Client: My target is a YdhG-like domain-containing protein, possibly just one domain of it, and the site is a mostly helical surface with adjoining loops.

Target sequence: MKPAEEHILRQPEPYQSIMLYVRSVIMKTLDVEEKYSYKLPFYYYNKKSFVFLNVLRGTDYVDVVFMDGALLETEFPELQDANNRKRVRSIQIKRLEDLDEMRFVELLKSASKIKLKTKQK

Starting nanobody: EVQLVESGGGLVQPGGSLRLSCAASGFTLSKHIMSWVRQAPGKGLEWIGVIFKLGFEIYNPSLKSLVTISRDNSKNTLYLQMNSLRAEDTATYYCARPVFGFPRYYYNGMDIWGQGTTVTVSS

A model of the two together, with the target as the first chain:
């Protein structure tokens, strides 16, 4: 079993099932590489860190963190800036039934386009 | 009026395959998250997996190599494909519609259950 999957399976509900769902959508929508970094599941697209999953201490939601989230927030105003960060934004999922699945897929696809257009030739 | 009816159960040899069906009436399957659950004789309920509105799936990690959930929206029917069946897969299999919080309440969050279909894997 891969370390990121092991991490997800150790999470209490509802976080385990939210993370399993988010993982399934990410890996089936995009050709990503899953890694376990900083004790968290990280997803790489076009060899760049793209998204990671967390549950911050003292919160009650799964944090789906987009490394380039600030570049997406005009199109996706649902992205949150919990820590006043310049670049990173997240989708906070408290319950799976509250997630707009189609909207989430659209967000993933838009975020992946940023990773294709980065200035690193 | 709202109903789920499972079918396709029966006797199967170890190593065999079986596809179960769950016909829904009174609602549109593709507008809901749908689940498969099983109960072996004398045991508690065991969650198998869930299919989401867009067709993404999650599975019980202990079963994910053995099962595949699918649906046919034109027939309003949910399926469970089971492969490489073992004696321990003998159970009554149910389809169910979760209302909310499904992973925390694999069973408590279901508002509609089918009557079940029994699969027997004889060794």
């Amino acid at each position: 079993m891969k370390p990121a999957e092991e991490h997800i399976l150790r999470q209490p509900e509802p976080y385990q099932s939210i993370m399993l769902y988010v993982r399934s959508v990410i890996m089936k929508t995009l050709d990503v590489e899953e890694k376990y970094s900083y004790k968290l599941p990280f997803y790489y697209y076009n060899k760049k860190s793209f998204v990671f999953l967390n549950v911050l201490r003292g919160t009650d939601y799964v944090d789906v963190v987009f490394m380039d989230g600030a570049l997406l927030e005009t199109e996706f105003p649902e992205l949150q800036d919990a820590n006043n960060r310049k670049r990173v934004r997240s989708i906070q999922i408290k319950r799976l039934e509250d997630l707009d699945e189609m909207r989430f897929v659209e967000l993933l696809k838009s975020a992946s386009k940023i990773k294709l257009k980065t200035k690193q030739k | 009026e709202v109903q789920l009816v499972e079918s396709g159960g029966g006797l199967v040899q170890p190593g065999g395959s079986l596809r179960l069906s769950c016909a829904a009436s009174g609602f549109t399957l593709s507008k809901h998250i749908m689940s498969w659950v099983r109960q072996a004789p004398g045991k508690g309920l065991e969650w198998i997996g869930v299919i989401f509105k867009l067709g993404f799936e999650i599975y019980n990690p202990s079963l994910k190599s053995l099962v595949t959930i699918s649906r046919d929206n034109s027939k309003n029917t949910l399926y469970l494909q089971m492969n490489s069946l073992r004696a321990e897969d003998t159970a009554t299999y149910y389809c169910a519609r979760p209302v909310f919080g499904f992973p925390r309440y694999y069973y408590n969050g279901m508002d509609i259950w089918g009557q079940g279909t029994t699969v027997t894997v004889s060794s």

Consultant: The structures and outcomes here are all predictions, untested by experiment. Numbering runs sequentially along each chain, not by an antibody scheme. Initially, the binder's CDR2 lies against target Tyr21, Val25 and Glu101, while CDR3 reaches target Glu13, Leu96 and Glu97.

Client: What would you expect from P103L, in CDR3?

Consultant: Expect roughly unchanged binding. Proline rests against target Glu13, whereas leucine touches target Ser17 and Leu96 and makes a backbone hydrogen bond to Ser17. Binder Phe102 loses Leu96, however, so gains and losses may cancel. The starting sequence remains the working design.

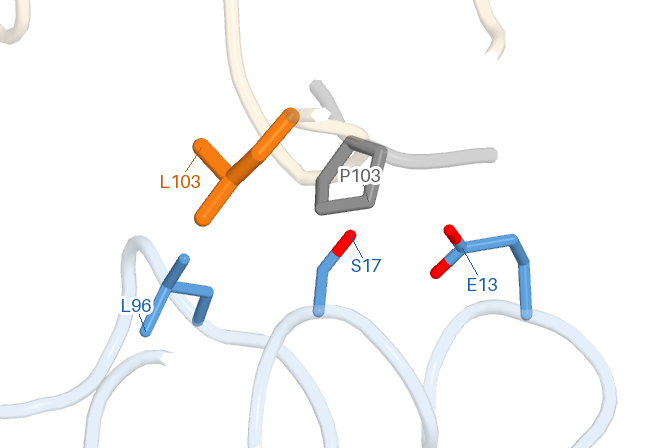
P103L beside target Glu13, Ser17 and Leu96, with the old side chain gray, the new one orange and target residues blue. Dashes in these pictures mark polar contacts in a single prediction; some don't hold up in repeat predictions, and the text doesn't count them.

Client: Is binding lost with F52L, F56I and F100K together?

Consultant: Yes, predicted binding declines, so the variant is dropped. In CDR2, Phe52 and Phe56 both press on target Tyr21, while CDR3's Phe100 meets target Glu97. The variant cannot be placed reliably. Losing aromatic surface may hurt, but no single mutation can be blamed.

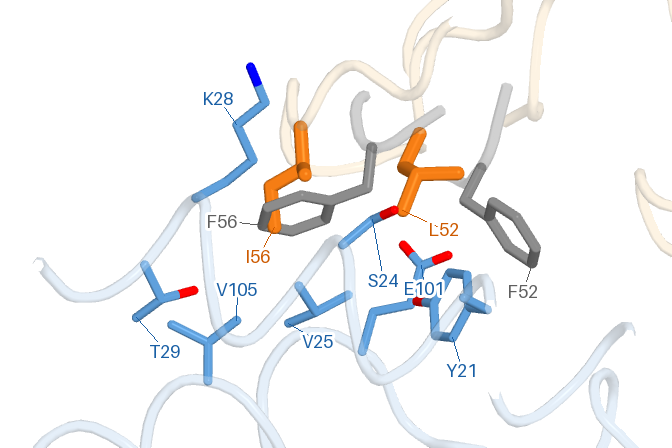
F56I and F52L near target Tyr21, Val25, Lys28 and Glu101.

Client: Explain what R104S does to binding.

Consultant: It impairs predicted binding and is not kept. This CDR3 arginine only grazes target Glu13, and the serine variant's position is uncertain, so the contacts explain little.

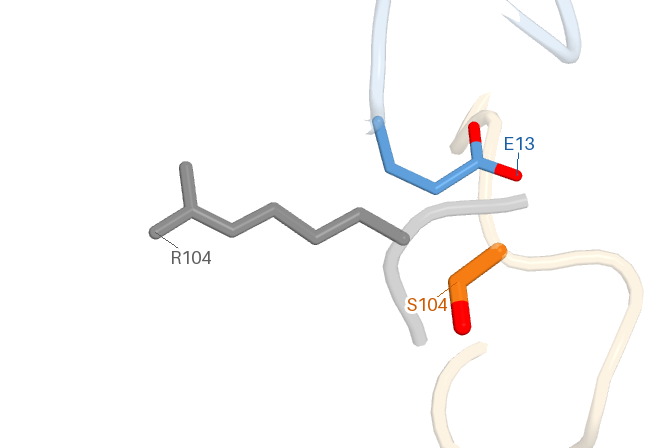
R104S beside target Glu13.

Client: What would you expect from P103R?

Consultant: Expect much stronger binding, probably. Where proline met only target Glu13, arginine lies along target Leu9, Gln16 and Leu20, and its backbone hydrogen-bonds to Glu13 and Ser17. Longer reach and a backbone NH, which proline lacks, may both help. The binder also shifts, bringing CDR1's Ile33 onto target Tyr21 and Leu96. This becomes the working design.

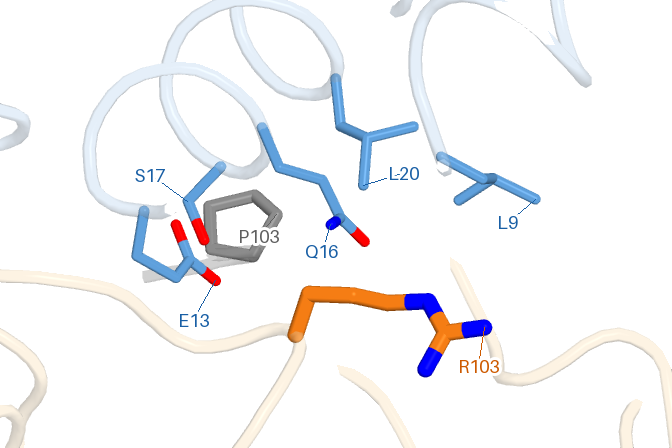
P103R near target Leu9, Glu13, Gln16, Ser17 and Leu20, with the old binder laid onto the new pose.

Client: Is binding lost with Y106V?

Consultant: Yes, modelled binding declines sharply, so Tyr106 stays. That CDR3 ring leans on target Glu13, while valine finds no lasting contact. The binder moves and its Ile33 leaves target Tyr21 and Leu96, suggesting that tyrosine helps hold the new orientation.

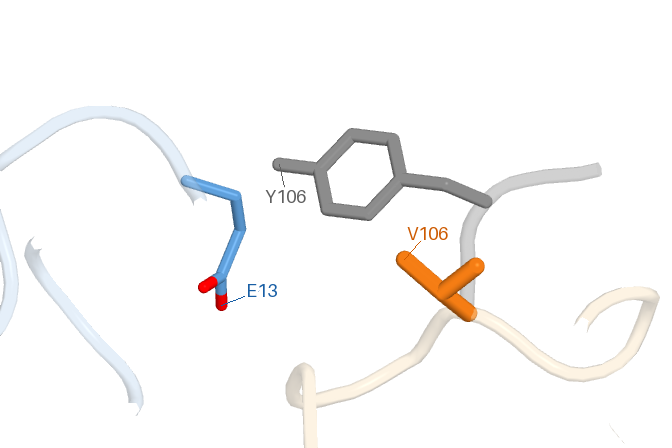
Y106V beside target Glu13.

Client: Explain what K53M does.

Consultant: It severely impairs predicted binding and is discarded. In CDR2, Lys53 donates a side-chain hydrogen bond to the backbone of target Leu99, while its own backbone bonds to target Glu101. Methionine has similar length but no amino group, which may be why no dependable pose emerges.

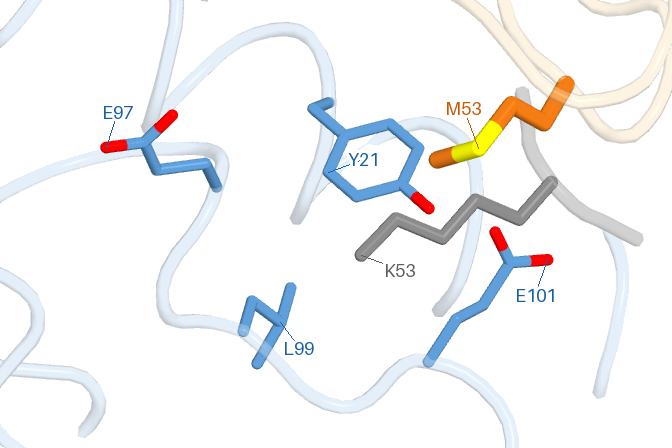
K53M near target Tyr21, Glu97, Leu99 and Glu101.

Client: What should I expect from F52T?

Consultant: Expect stronger binding, probably. Phenylalanine contacts target Tyr21 and Ser24. Threonine keeps Tyr21 and adds a hydrogen bond to target Glu101, while binder Ile58 picks up Ser24. A small side chain with a hydroxyl seems to suit this spot between a ring and a carboxylate. F52T joins P103R in the working design.

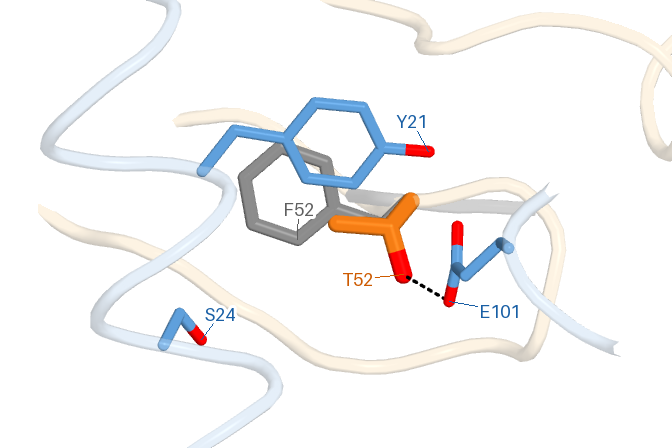
F52T among target Tyr21, Ser24 and Glu101.

Client: Is binding lost with I33V?

Consultant: Yes, computed binding falls steeply, and the mutation is set aside. Isoleucine sits against target Tyr21 and Leu96. Valine is one carbon smaller and may fill that space less well in this design, though its placement is too uncertain to tell.

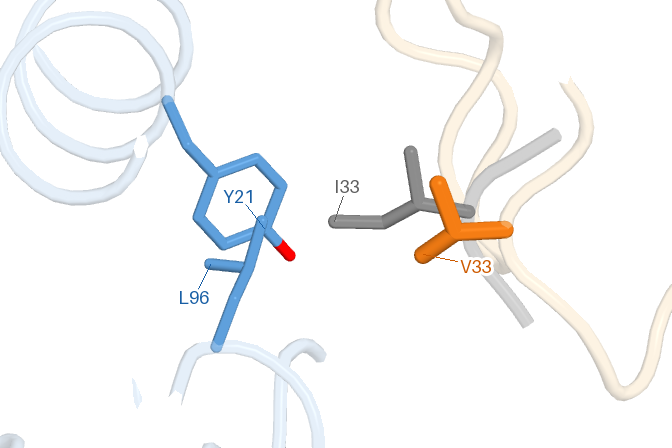
I33V beside target Tyr21 and Leu96.

Client: Explain the effect of F100N.

Consultant: It greatly impairs predicted binding, so Phe100 stays. The ring covers target Glu13 and Pro14, whereas asparagine merely brushes target Glu97. Binder Arg103 and Tyr105 also lose contacts with Glu13, so the large hydrophobic side chain may brace this stretch of CDR3.

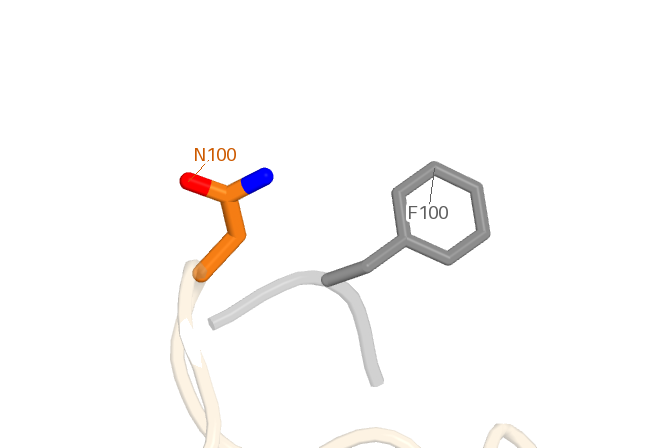
F100N, with the old binder laid onto the new pose.

Client: What would you expect from L54K, F100D and G101P combined?

Consultant: Expect much weaker binding, likely. The variant has no clear docking position and is rejected. Binder Leu54 normally nestles against target Glu101 and Met102, and Phe100 against target Glu13 and Pro14, while binder Gly101 skims the surface. Lysine could spoil the packing, aspartate repel Glu13, or proline distort the loop; these effects cannot be separated.

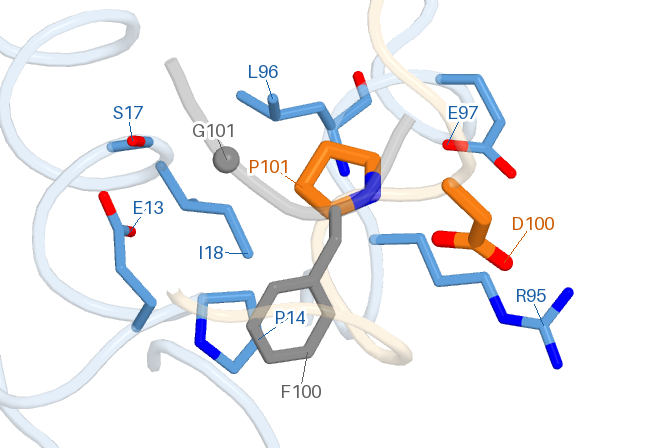
G101P and F100D near target Glu13, Pro14, Ser17 and Leu96, with the variant laid onto the earlier pose.

Client: Is binding lost with F102S?

Consultant: Yes, predicted binding drops heavily, so Phe102 is retained. It packs against target Ser17, Leu20 and Leu96, with a backbone hydrogen bond to Ser17. Serine yields no trustworthy pose, plausibly because it is too small and polar to bridge the two leucines.

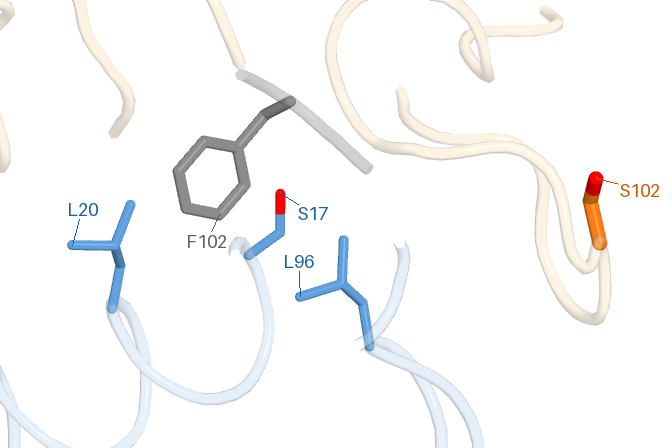
F102S near target Ser17, Leu20 and Leu96, with the variant laid onto the earlier pose.

Client: Explain what I33T, V99A and R103K do together.

Consultant: They badly impair modelled binding and leave the pose unresolved, so none is kept. Threonine brings polarity where Ile33 meets target Tyr21 and Leu96. Alanine shortens Val99, which lightly touches target Leu96 and Glu97. Lysine keeps Arg103's charge but may miss its hydrogen bond to target Gln16. Any of these could contribute.

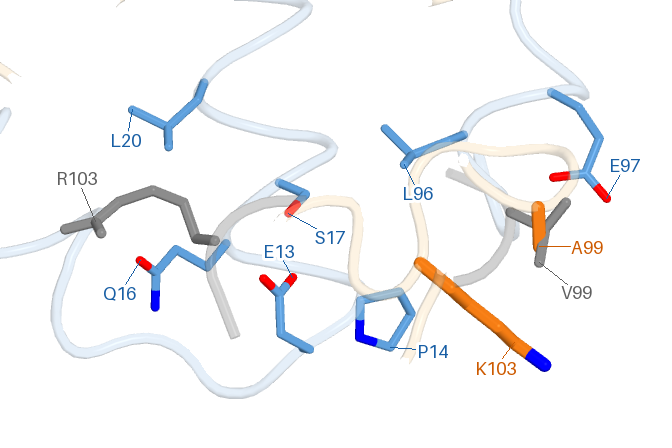
R103K and V99A near target Glu13, Gln16, Leu96 and Glu97, with the variant laid onto the earlier pose.

Client: What would you expect from T52N, K53L and R103K?

Consultant: Expect far weaker binding, likely, so the working design stands. The replaced side chains hydrogen-bond to target Glu101, the Leu99 backbone and Gln16, respectively. Leucine's side chain cannot do that, and the other two may have unsuitable geometry, but without a reliable pose the cause stays open.

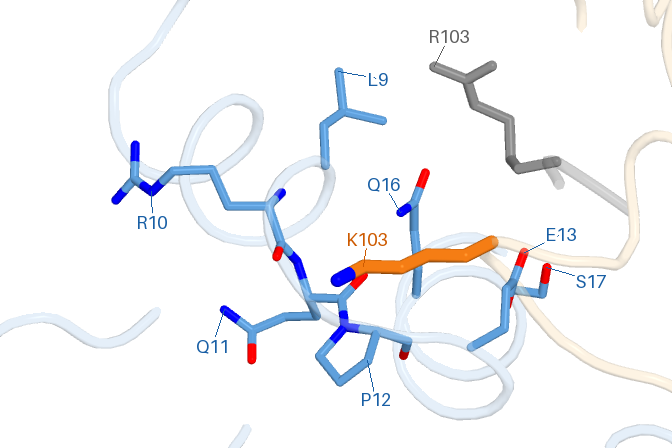
R103K near target Glu13, Gln16 and Ser17, with the variant laid onto the earlier pose.

Client: Is binding lost with F56Y?

Consultant: Yes, predicted binding declines greatly, and Phe56 stays. Its ring lies against target Val25 and Lys28. An added hydroxyl might crowd that patch or be buried without a partner, although the variant's contacts cannot be established.

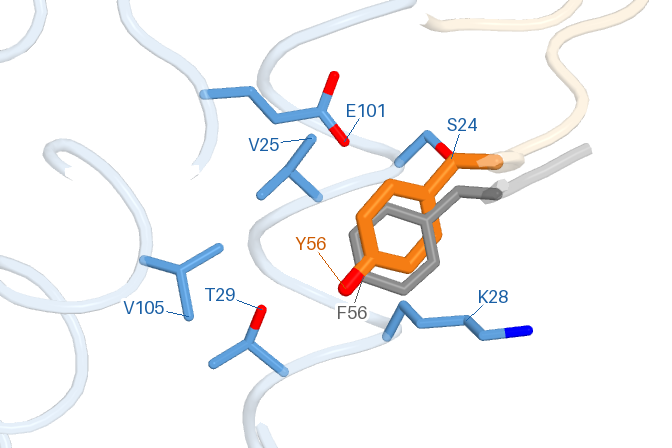
F56Y near target Ser24, Val25, Lys28 and Val105.

Client: Explain what I33V, R103L and R104S do together.

Consultant: They enhance predicted binding and enter the working design. Val33 keeps isoleucine's contacts with target Tyr21 and Leu96. Leu103 gives up arginine's hydrogen bond to target Gln16 and contact with Leu20, but packs against target Glu13 and Gln16, its backbone bonding to Glu13 and Ser17. Ser104 retains a backbone bond to Glu13 and adds packing there. Binder Val99 gains backbone-to-backbone bonds with target Leu96 and Glu97.

Individually, in earlier designs, Val33 and Ser104 are unfavorable and Leu103 is neutral. Perhaps the smaller side chains together let CDR3 settle differently, but none earns the credit alone.

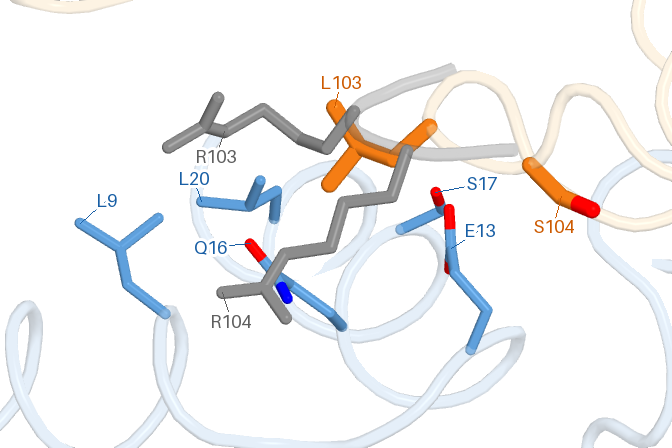
R103L and R104S near target Glu13, Gln16, Ser17 and Leu20.

Client: Which design is best overall?

Consultant: That variant, carrying I33V, F52T, P103L and R104S relative to the start. It is predicted to bind far better than the starting nanobody, with a confidently modelled interface.

Final sequence: EVQLVESGGGLVQPGGSLRLSCAASGFTLSKHVMSWVRQAPGKGLEWIGVITKLGFEIYNPSLKSLVTISRDNSKNTLYLQMNSLRAEDTATYYCARPVFGFLSYYYNGMDIWGQGTTVTVSS

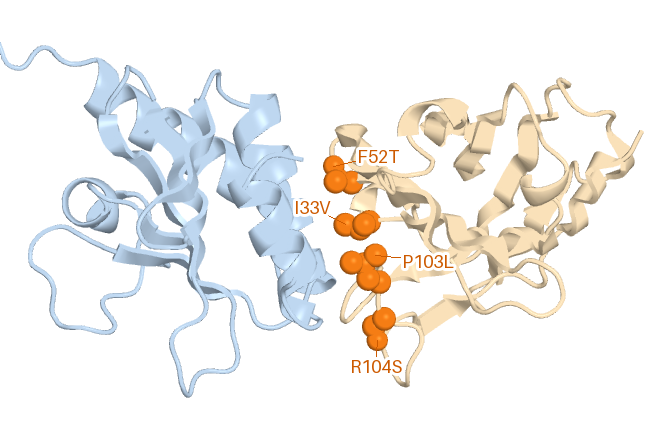
The whole final complex, with the target pale blue, the binder pale orange and side chains that differ from the start as orange spheres.

Client: So what does this target want from a binder?

Consultant: The predictions favor hydrophobic packing secured by hydrogen bonds, many from the backbone. Binder position 33 suits a branched aliphatic side chain against target Tyr21 and Leu96, its best size depending on the rest of the design. In CDR2, they favor small, polar Thr52 for target Glu101, Lys53 as a donor to the target Leu99 backbone, Leu54 against target Met102 and Val105, and Phe56 against target Val25 and Lys28.

In CDR3, they favor aromatic Phe100 on target Pro14, Phe102 across target Leu20 and Leu96, and keeping Tyr106. The binder backbone at 99 and 100 pairs with target Leu96 and Glu97, and from 102 to 104 with target Glu13 and Ser17, which argues against proline at 103.

They disfavor small polar residues at binder positions 100 and 102, tyrosine at 56, and removing the amino group at 53. Val33 and Ser104 are favored only in the combination with Leu103, so treat those three as a set.